A lone tyrosine marks one edge of this binding site, at the end of a helix rich in methionines. It belongs to a viral structural protein from Alphatristromavirus, the target for a 71-residue minibinder.

Target sequence: MSRTIEKLDKKIEEDVTRILELFHNVSTLECNTDLRCMLKKAKMIVELNKRLDELLFQLAFVYNTVVNSGDSVMRGMIEDIVDMMAQYGVITMTRWEMAVEKTVNYRKRMDRECRGNETRKA

Starting binder: MSEAERRERERQRAIRELQGALRRQHRYLRRLRALARAGSGPGAPTREEIIEARLEIIRLILRLHIVRAEP

A model of the two together, with the target as the first chain:
């Protein structure tokens, strides 16, 4: 496994671990009316959502690849997982749909840029 | 067997192992969902357990994609 692949694998593991820590801390932190505590909790929620967005984008990228390749088993599994996450309030289906749309738009932009470069160099 | 053939064999083995782990984790998650639907009794999974199980499946999916993309 290359060093680049190994670094990506470590980042995914770190993001998953941090998301679990943040979810636990947010779920158990009781601030009552302490404004300093409420700010701390809000910062944790912001970080949690940012890391979830990053993870969802990666999953949406794989989903797009799976849909385009016709892997119906993997497609169904990803859809089932996302539905469960929405059922328990971790994400919304709108948030997932936006992530999928972002990956489609990203691929269209990359394809256009690569096609333009190849035509100019040919 | 050449070194390149040995590496490819190891890569394919890793893919099969990840696919197996993913199937097992998916069955586990479906069981957790069924238990959660049955009620909030002492045997019901916690929100943390359900979230952890889903994140694990996501991790496995992403790792499988990384290994498949290995040149």
């Amino acid at each position: 496994m290359s060093r680049t692949i190994e670094k990506l694998d470590k980042k995914i593991e770190e993001d998953v671990t941090r998301i679990l820590e943040l979810f636990h801390n947010v779920s158990t932190l009781e601030c009552n009316t302490d404004l300093r505590c409420m700010l701390k909790k809000a910062k944790m929620i912001v970080e949690l959502n940012k890391r979830l967005d990053e993870l969802l984008f990666q999953l949406a990228f794989v989903y797009n690849t799976v849909v385009n390749s016709g892997d119906s088993v993997m497609r169904g599994m990803i859809e089932d997982i996302v539905d469960m996450m929405a059922q328990y309030g971790v994400i919304t289906m709108t948030r997932w749909e936006m992530a999928v749309e972002k990956t489609v738009n990203y691929r269209k932009r990359m394809d256009r840029e690569c096609r333009g470069n190849e035509t100019r160099k040919a | 067997m050449s070194e390149a053939e040995r590496r490819e064999r190891e890569r394919q083995r890793a893919i099969r192992e990840l696919q197996g782990a993913l199937r097992r984790q998916h069955r586990y998650l479906r069981r957790l969902r069924a238990l959660a639907r049955a009620g909030s009794g002492p045997g019901a999974p916690t929100r943390e357990e359900i979230i952890e199980a889903r994140l694990e499946i996501i991790r496995l999916i992403l790792r499988l994609h990384i290994v498949r993309a290995e040149p």

Every structure and binding change described here was predicted by computer, not observed in an experiment.

That tyrosine is the target's Tyr88. The binder's second helix ran from it across a largely hydrophobic face toward target Ile5, while its first helix lay against target Met74, Met77, Asp80 and Met84. Each variant was built on the best binder so far, called the working design.

## Variant 1: E52R+L55P

Predicted affinity after E52R+L55P turned out lower. Binder Glu52 had rested on target Leu20, and binder Leu55 on target Ile19 and Leu20. The variant could not be placed reliably, but proline disrupts helical hydrogen bonding and may have distorted the second helix. The starting binder stayed.

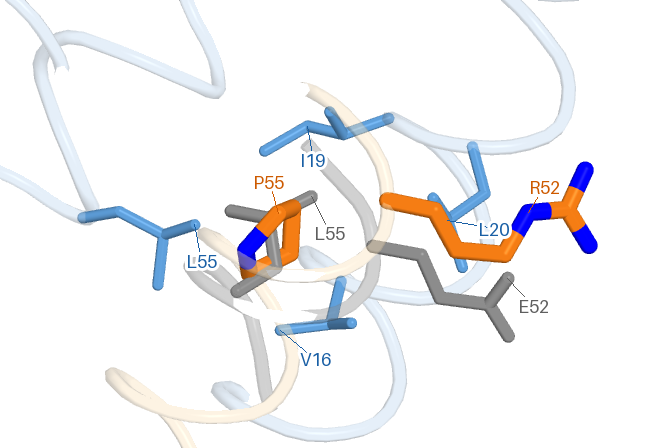
L55P and E52R near target Val16, Ile19, Leu20 and Leu55, with old side chains gray, new ones orange and target residues blue. Only one of the repeated predictions is pictured each time, with dashes for its possible hydrogen bonds; the text goes by what most predictions agree on, which may be fewer bonds.

## Variant 2: L22N+I57L

My read on the prediction for L22N+I57L: a gain in affinity. Binder Asn22 kept the leucine's contact with target Met77 but lost Met74, while binder Leu57 met target Ile81 as isoleucine had. Those contacts don't explain the gain. Both mutations entered the working design.

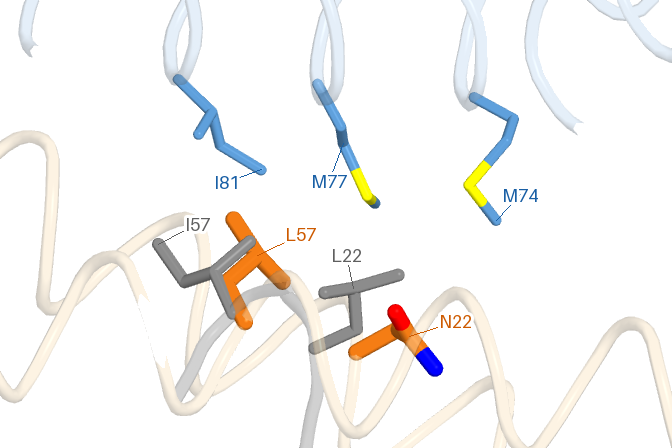
L22N and I57L beside target Met74, Met77 and Ile81.

## Variant 3: H26S+L62T

Consider H26S+L62T: relative to the working design, computed affinity fell sharply. Binder His26 had touched target Met77 and hydrogen-bonded to Asp80, while binder Leu62 sat against target Ile12 and Gln58. No trustworthy complex emerged, perhaps because the shorter replacements could not reach those partners.

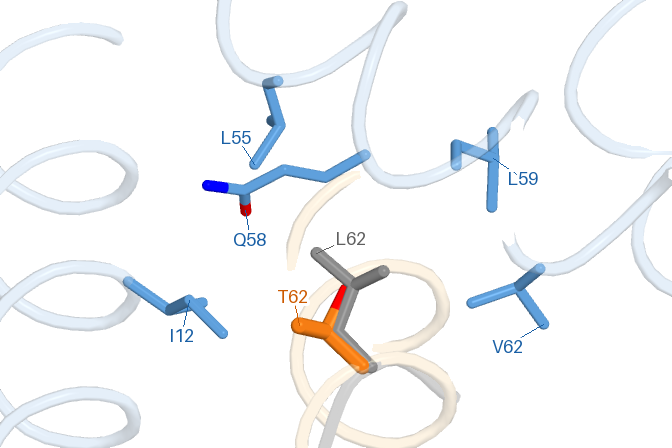
L62T overlaid on the earlier pose, near target Ile12, Gln58 and Leu59.

## Variant 4: L62Q+E70L

Modelled affinity following L62Q+E70L came out much lower. Binder Gln62 still touched target Ile12 and now hydrogen-bonded to Gln58, and binder Leu70 took over glutamate's contact with target Ile5. One reading is that the new bond did not repay the cost of putting a polar amide in greasy surroundings.

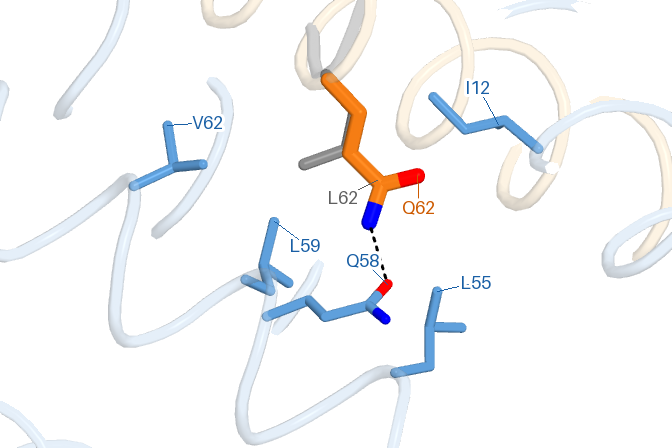
L62Q among target Ile12, Gln58, Leu59 and Val62.

## Variant 5: L29A+R68M

The forecast for L29A+R68M was a large loss of affinity. Binder Leu29 had leaned on target Met84, whereas binder Arg68 only grazed target Asp71. Lost leucine packing seems the likelier cause, though there was no dependable structure to check.

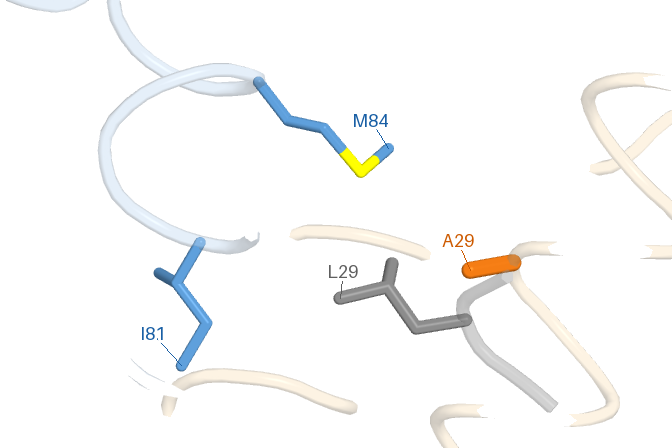
L29A superimposed on the earlier pose, beside target Ile81 and Met84.

## Variant 6: R33L+L62R

Take R33L+L62R, which greatly lowered expected affinity. Binder Arg33 had lain against target Met84, and binder Leu62 against target Ile12 and Gln58. The new arrangement was uncertain, but burying a charge at position 62 would plausibly be expensive.

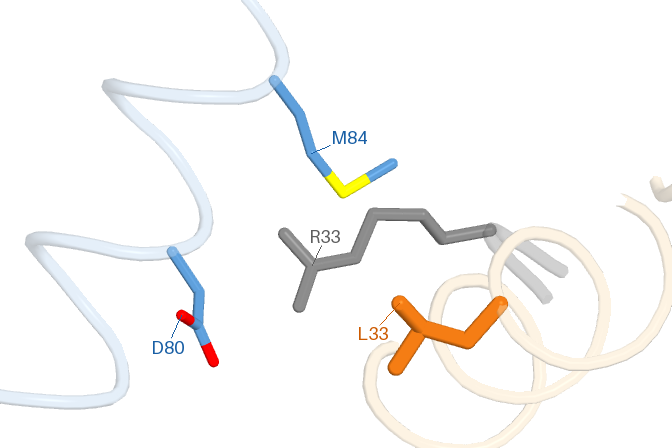
R33L laid onto the earlier pose, next to target Asp80 and Met84.

## Variant 7: H26D+E52R

Predicted binding after H26D+E52R was far weaker, with no clear docking position. Aspartate in place of binder His26 may have repelled target Asp80, the histidine's hydrogen-bond partner. The charge reversal at binder position 52, beside target Leu20, could also have contributed.

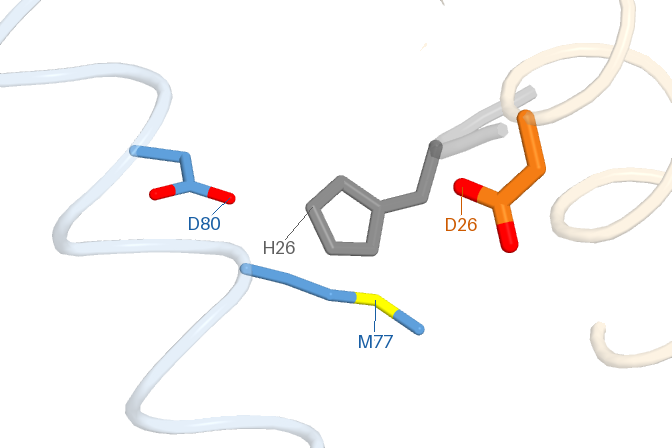
H26D overlaid on the earlier pose, with target Met77 and Asp80.

## Variant 8: H26N+I50L

I read H26N+I50L as a steep drop in modelled affinity. Binder Ile50 had nestled against target Tyr88, and binder His26 had engaged target Met77 and Asp80. Even these mild swaps left the pose unresolved, suggesting that exact shape mattered at one or both positions.

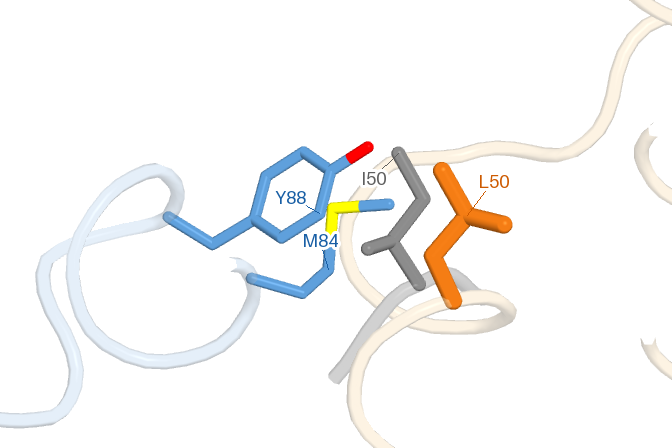
I50L beside target Met84 and Tyr88.

## Variant 9: N22Q+E52K

With N22Q+E52K, computed affinity sank well below the working design's. Binder Asn22 had touched target Met77, and binder Glu52 target Leu20; their replacements could not be located with confidence. Every variant with a positive charge at 52 lost, but each carried a second mutation.

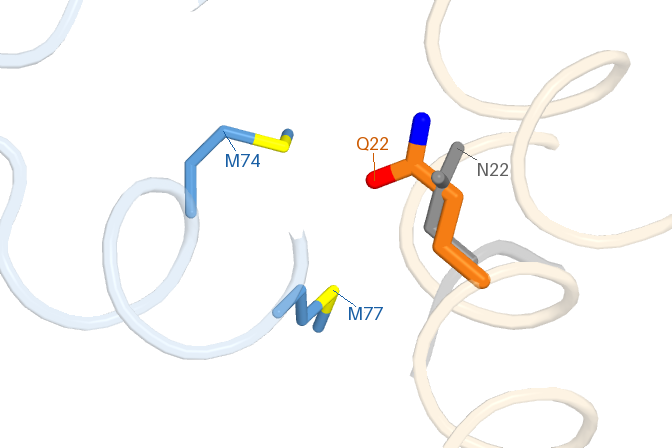
N22Q near target Met74 and Met77.

## Variant 10: N22L+H26Q

Expected affinity following N22L+H26Q turned out much lower, without a convincing pose. Binder Leu22 merely restored the starting residue near target Met77, so suspicion falls on position 26. Glutamine can form hydrogen bonds, but may not mimic the histidine ring's fit against target Met77 and Asp80.

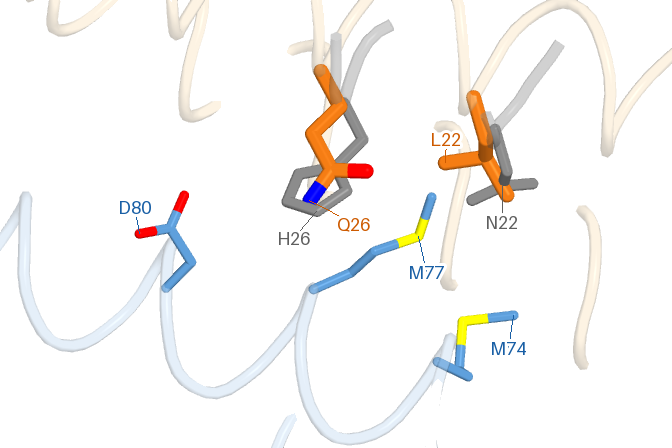
H26Q and N22L with target Met74, Met77 and Asp80.

## Variant 11: L55Y+R63I

The prediction for L55Y+R63I was a major loss of affinity, and the binder's placement was unclear. Tyrosine may have been too bulky where binder Leu55 had met target Ile19 and Leu20. Isoleucine also could not replace binder Arg63's salt bridge to target Asp9.

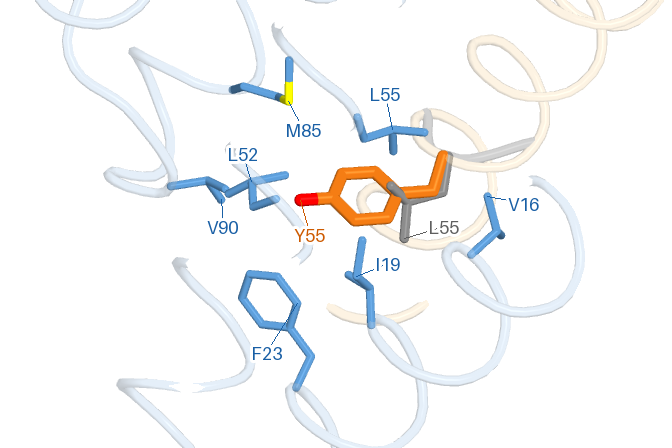
L55Y superimposed on the earlier pose, among target Val16, Ile19, Phe23 and Met85.

## Variant 12: I61A+E70D

Consider I61A+E70D: modelled affinity dropped steeply, and the binder adopted a different pose. Binder Ile61 had pressed against target Met74 and Ile78, whereas Ala61 only brushed target Glu13, Val16 and Leu20. Binder position 70 lost target Ile5 and found no stable partner. Shrinking Ile61 may have removed an anchor.

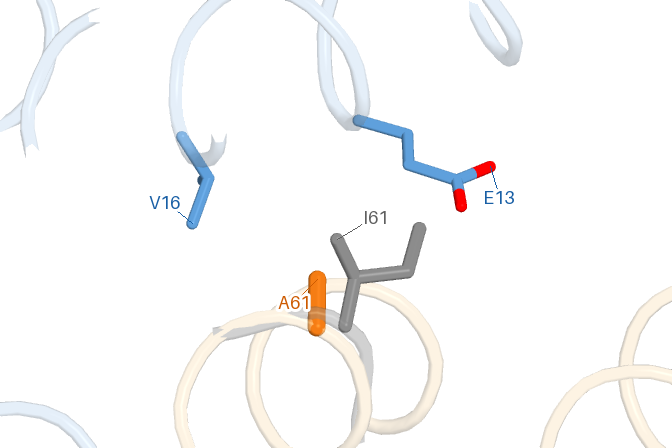
I61A near target Glu13 and Val16, with the old binder laid onto the new pose.

## Variant 13: I61M+L62Y

Computed affinity after I61M+L62Y was far lower. Binder Ile61 had fitted against target Met74 and Ile78, and binder Leu62 against target Ile12 and Gln58. No reliable complex was found; a longer chain beside an aromatic ring may have crowded this stretch.

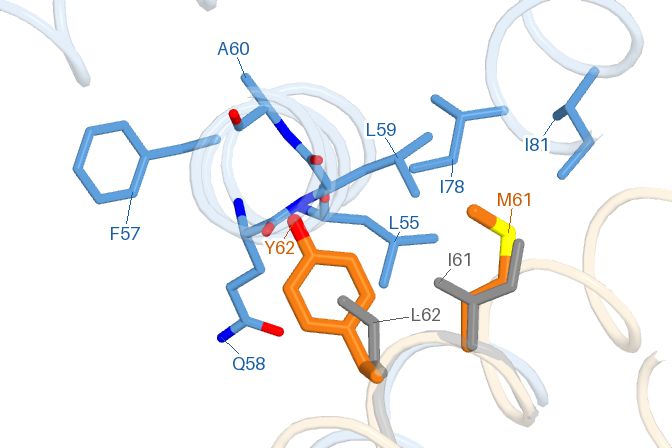
L62Y and I61M overlaid on the earlier pose, near target Gln58, Leu59, Ile78 and Ile81.

## Variant 14: N22L+R54I

My read on N22L+R54I: a large gain in predicted affinity. Binder Ile54 gave up arginine's hydrogen bond to the target Met84 backbone but still packed against Met84 and Met85. The restored binder Leu22 only skimmed target Met74 and Met77. Binder Leu57 and Ile61 both picked up target Met77, with Ile61 leaving Ile78.

A compact hydrocarbon probably suited the methionines better than a charged arginine, although R54I was never tried alone. This became the working design, with I57L retained.

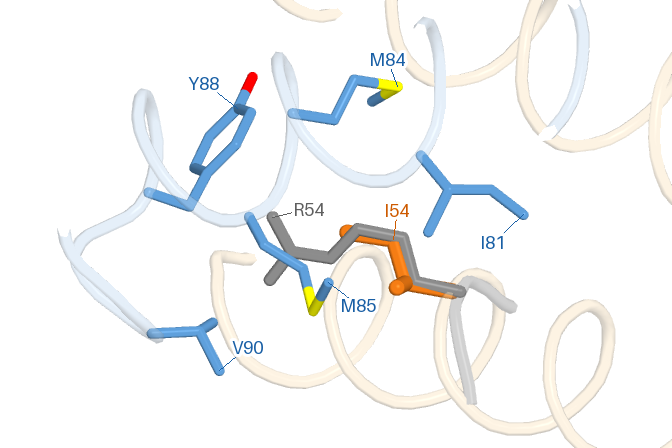
R54I among target Ile81, Met84, Met85 and Tyr88.

## Variant 15: R47L+H65M

Take R47L+H65M, which left expected affinity about level with the new working design. Binder Leu47 traded a hydrogen bond to the target Tyr88 backbone for packing against Phe23 and Tyr88, perhaps an even exchange. Binder Met65 met target Val62 as histidine had. Neither mutation was kept.

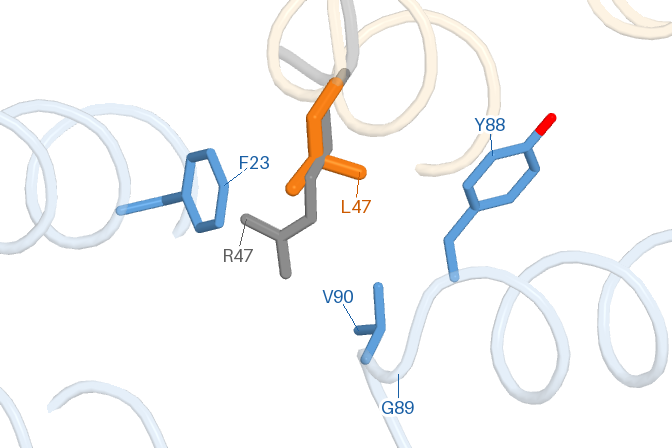
R47L beside target Phe23, Tyr88, Gly89 and Val90.

## Variant 16: L29Y+I61S

Modelled affinity following L29Y+I61S turned out much lower. Binder Tyr29 preserved the contact with target Met84, but binder Ser61 scarcely reached target Met74, where isoleucine had engaged both Met74 and Met77. Binder Leu57 also lost Met77. A small polar residue at 61 probably left this hydrophobic patch poorly filled.

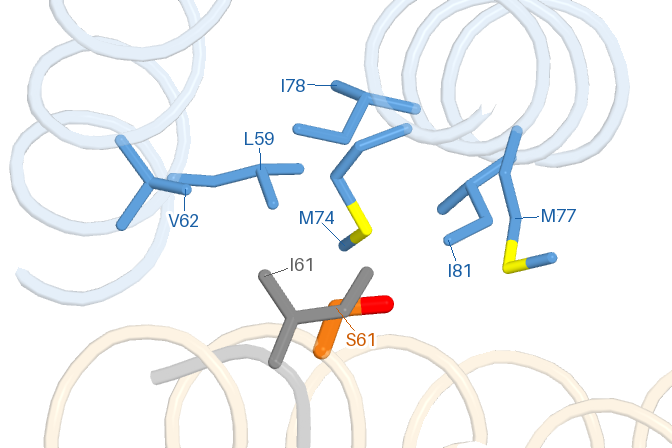
I61S among target Met74, Met77, Ile78 and Ile81.

## Variant 17: H65F+E70M

The forecast for H65F+E70M was no real change in affinity. Binder Phe65 kept target Val62 and added Val66 and Met74, while binder Met70 kept target Ile5 and added Met1. The contacts don't reveal why wider packing brought no benefit. The working design stood.

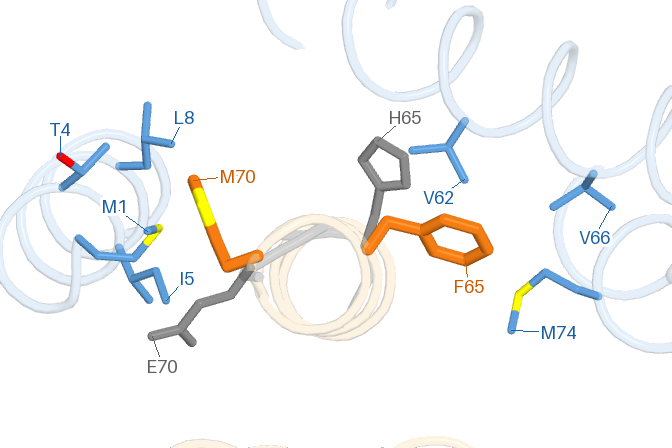
E70M and H65F with target Met1, Ile5, Val62, Val66 and Met74.

## Variant 18: I51L+L57M

Consider I51L+L57M: computed affinity was essentially unmoved. Binder Leu51 retained target Phe23 and Val90, and binder Met57 retained target Met77 and Ile81. Both positions seemed to tolerate a similar hydrophobic side chain, but the mutations were not carried forward.

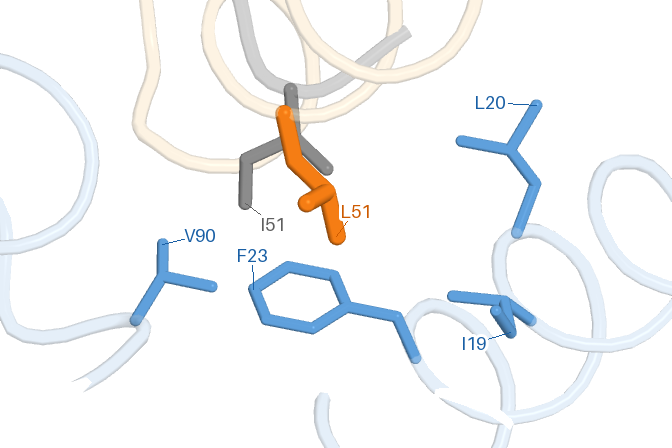
I51L near target Ile19, Leu20, Phe23 and Val90.

## What the predictions favor

Variant 14 was the best design, predicted to bind far better than the start. Because position 22 returned to leucine, its net change was just R54I+I57L.

Final binder: MSEAERRERERQRAIRELQGALRRQHRYLRRLRALARAGSGPGAPTREEIIEAILELIRLILRLHIVRAEP

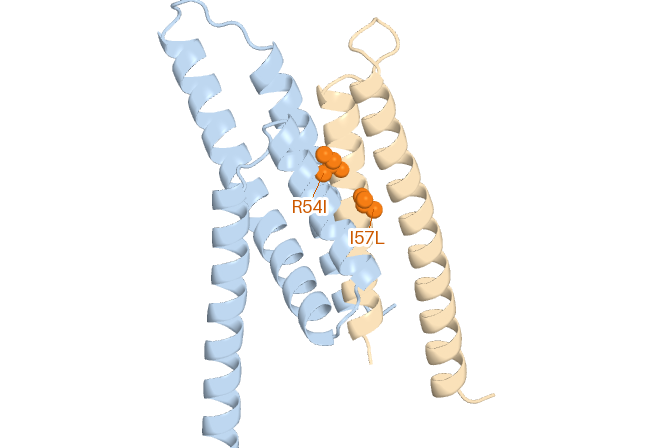
The final complex, with the target pale blue, the binder pale orange and the R54I and I57L side chains as orange spheres.

The predictions favor an aliphatic stripe along the binder's second helix. Ile54, Leu57, Ile58 and Ile61 covered the target's methionine-rich helix, while binder Ile51, Leu55, Leu62 and Ile66 followed the target helix running from Phe23 back to Ile5. Binder Leu29 and Ile50 flanked the stripe at target Met84 and Tyr88. Around it, the favored design kept polar pairs: binder His26 with target Asp80, binder Glu48 with target His24, and binder Arg63 with target Asp9.

Since mutations always came in pairs, the advice for individual positions is an inference. The predictions favor keeping histidine at 26, isoleucine at 61 and leucine at 62, and choosing isoleucine over arginine at 54. They argue against proline or tyrosine at 55, a positive charge at 52, and small or polar replacements within the stripe. Binder positions 47, 51, 57, 65 and 70 accepted hydrophobic substitutes without a predicted gain, so a close fit in the middle of the interface appears to matter more than extra contact at its ends.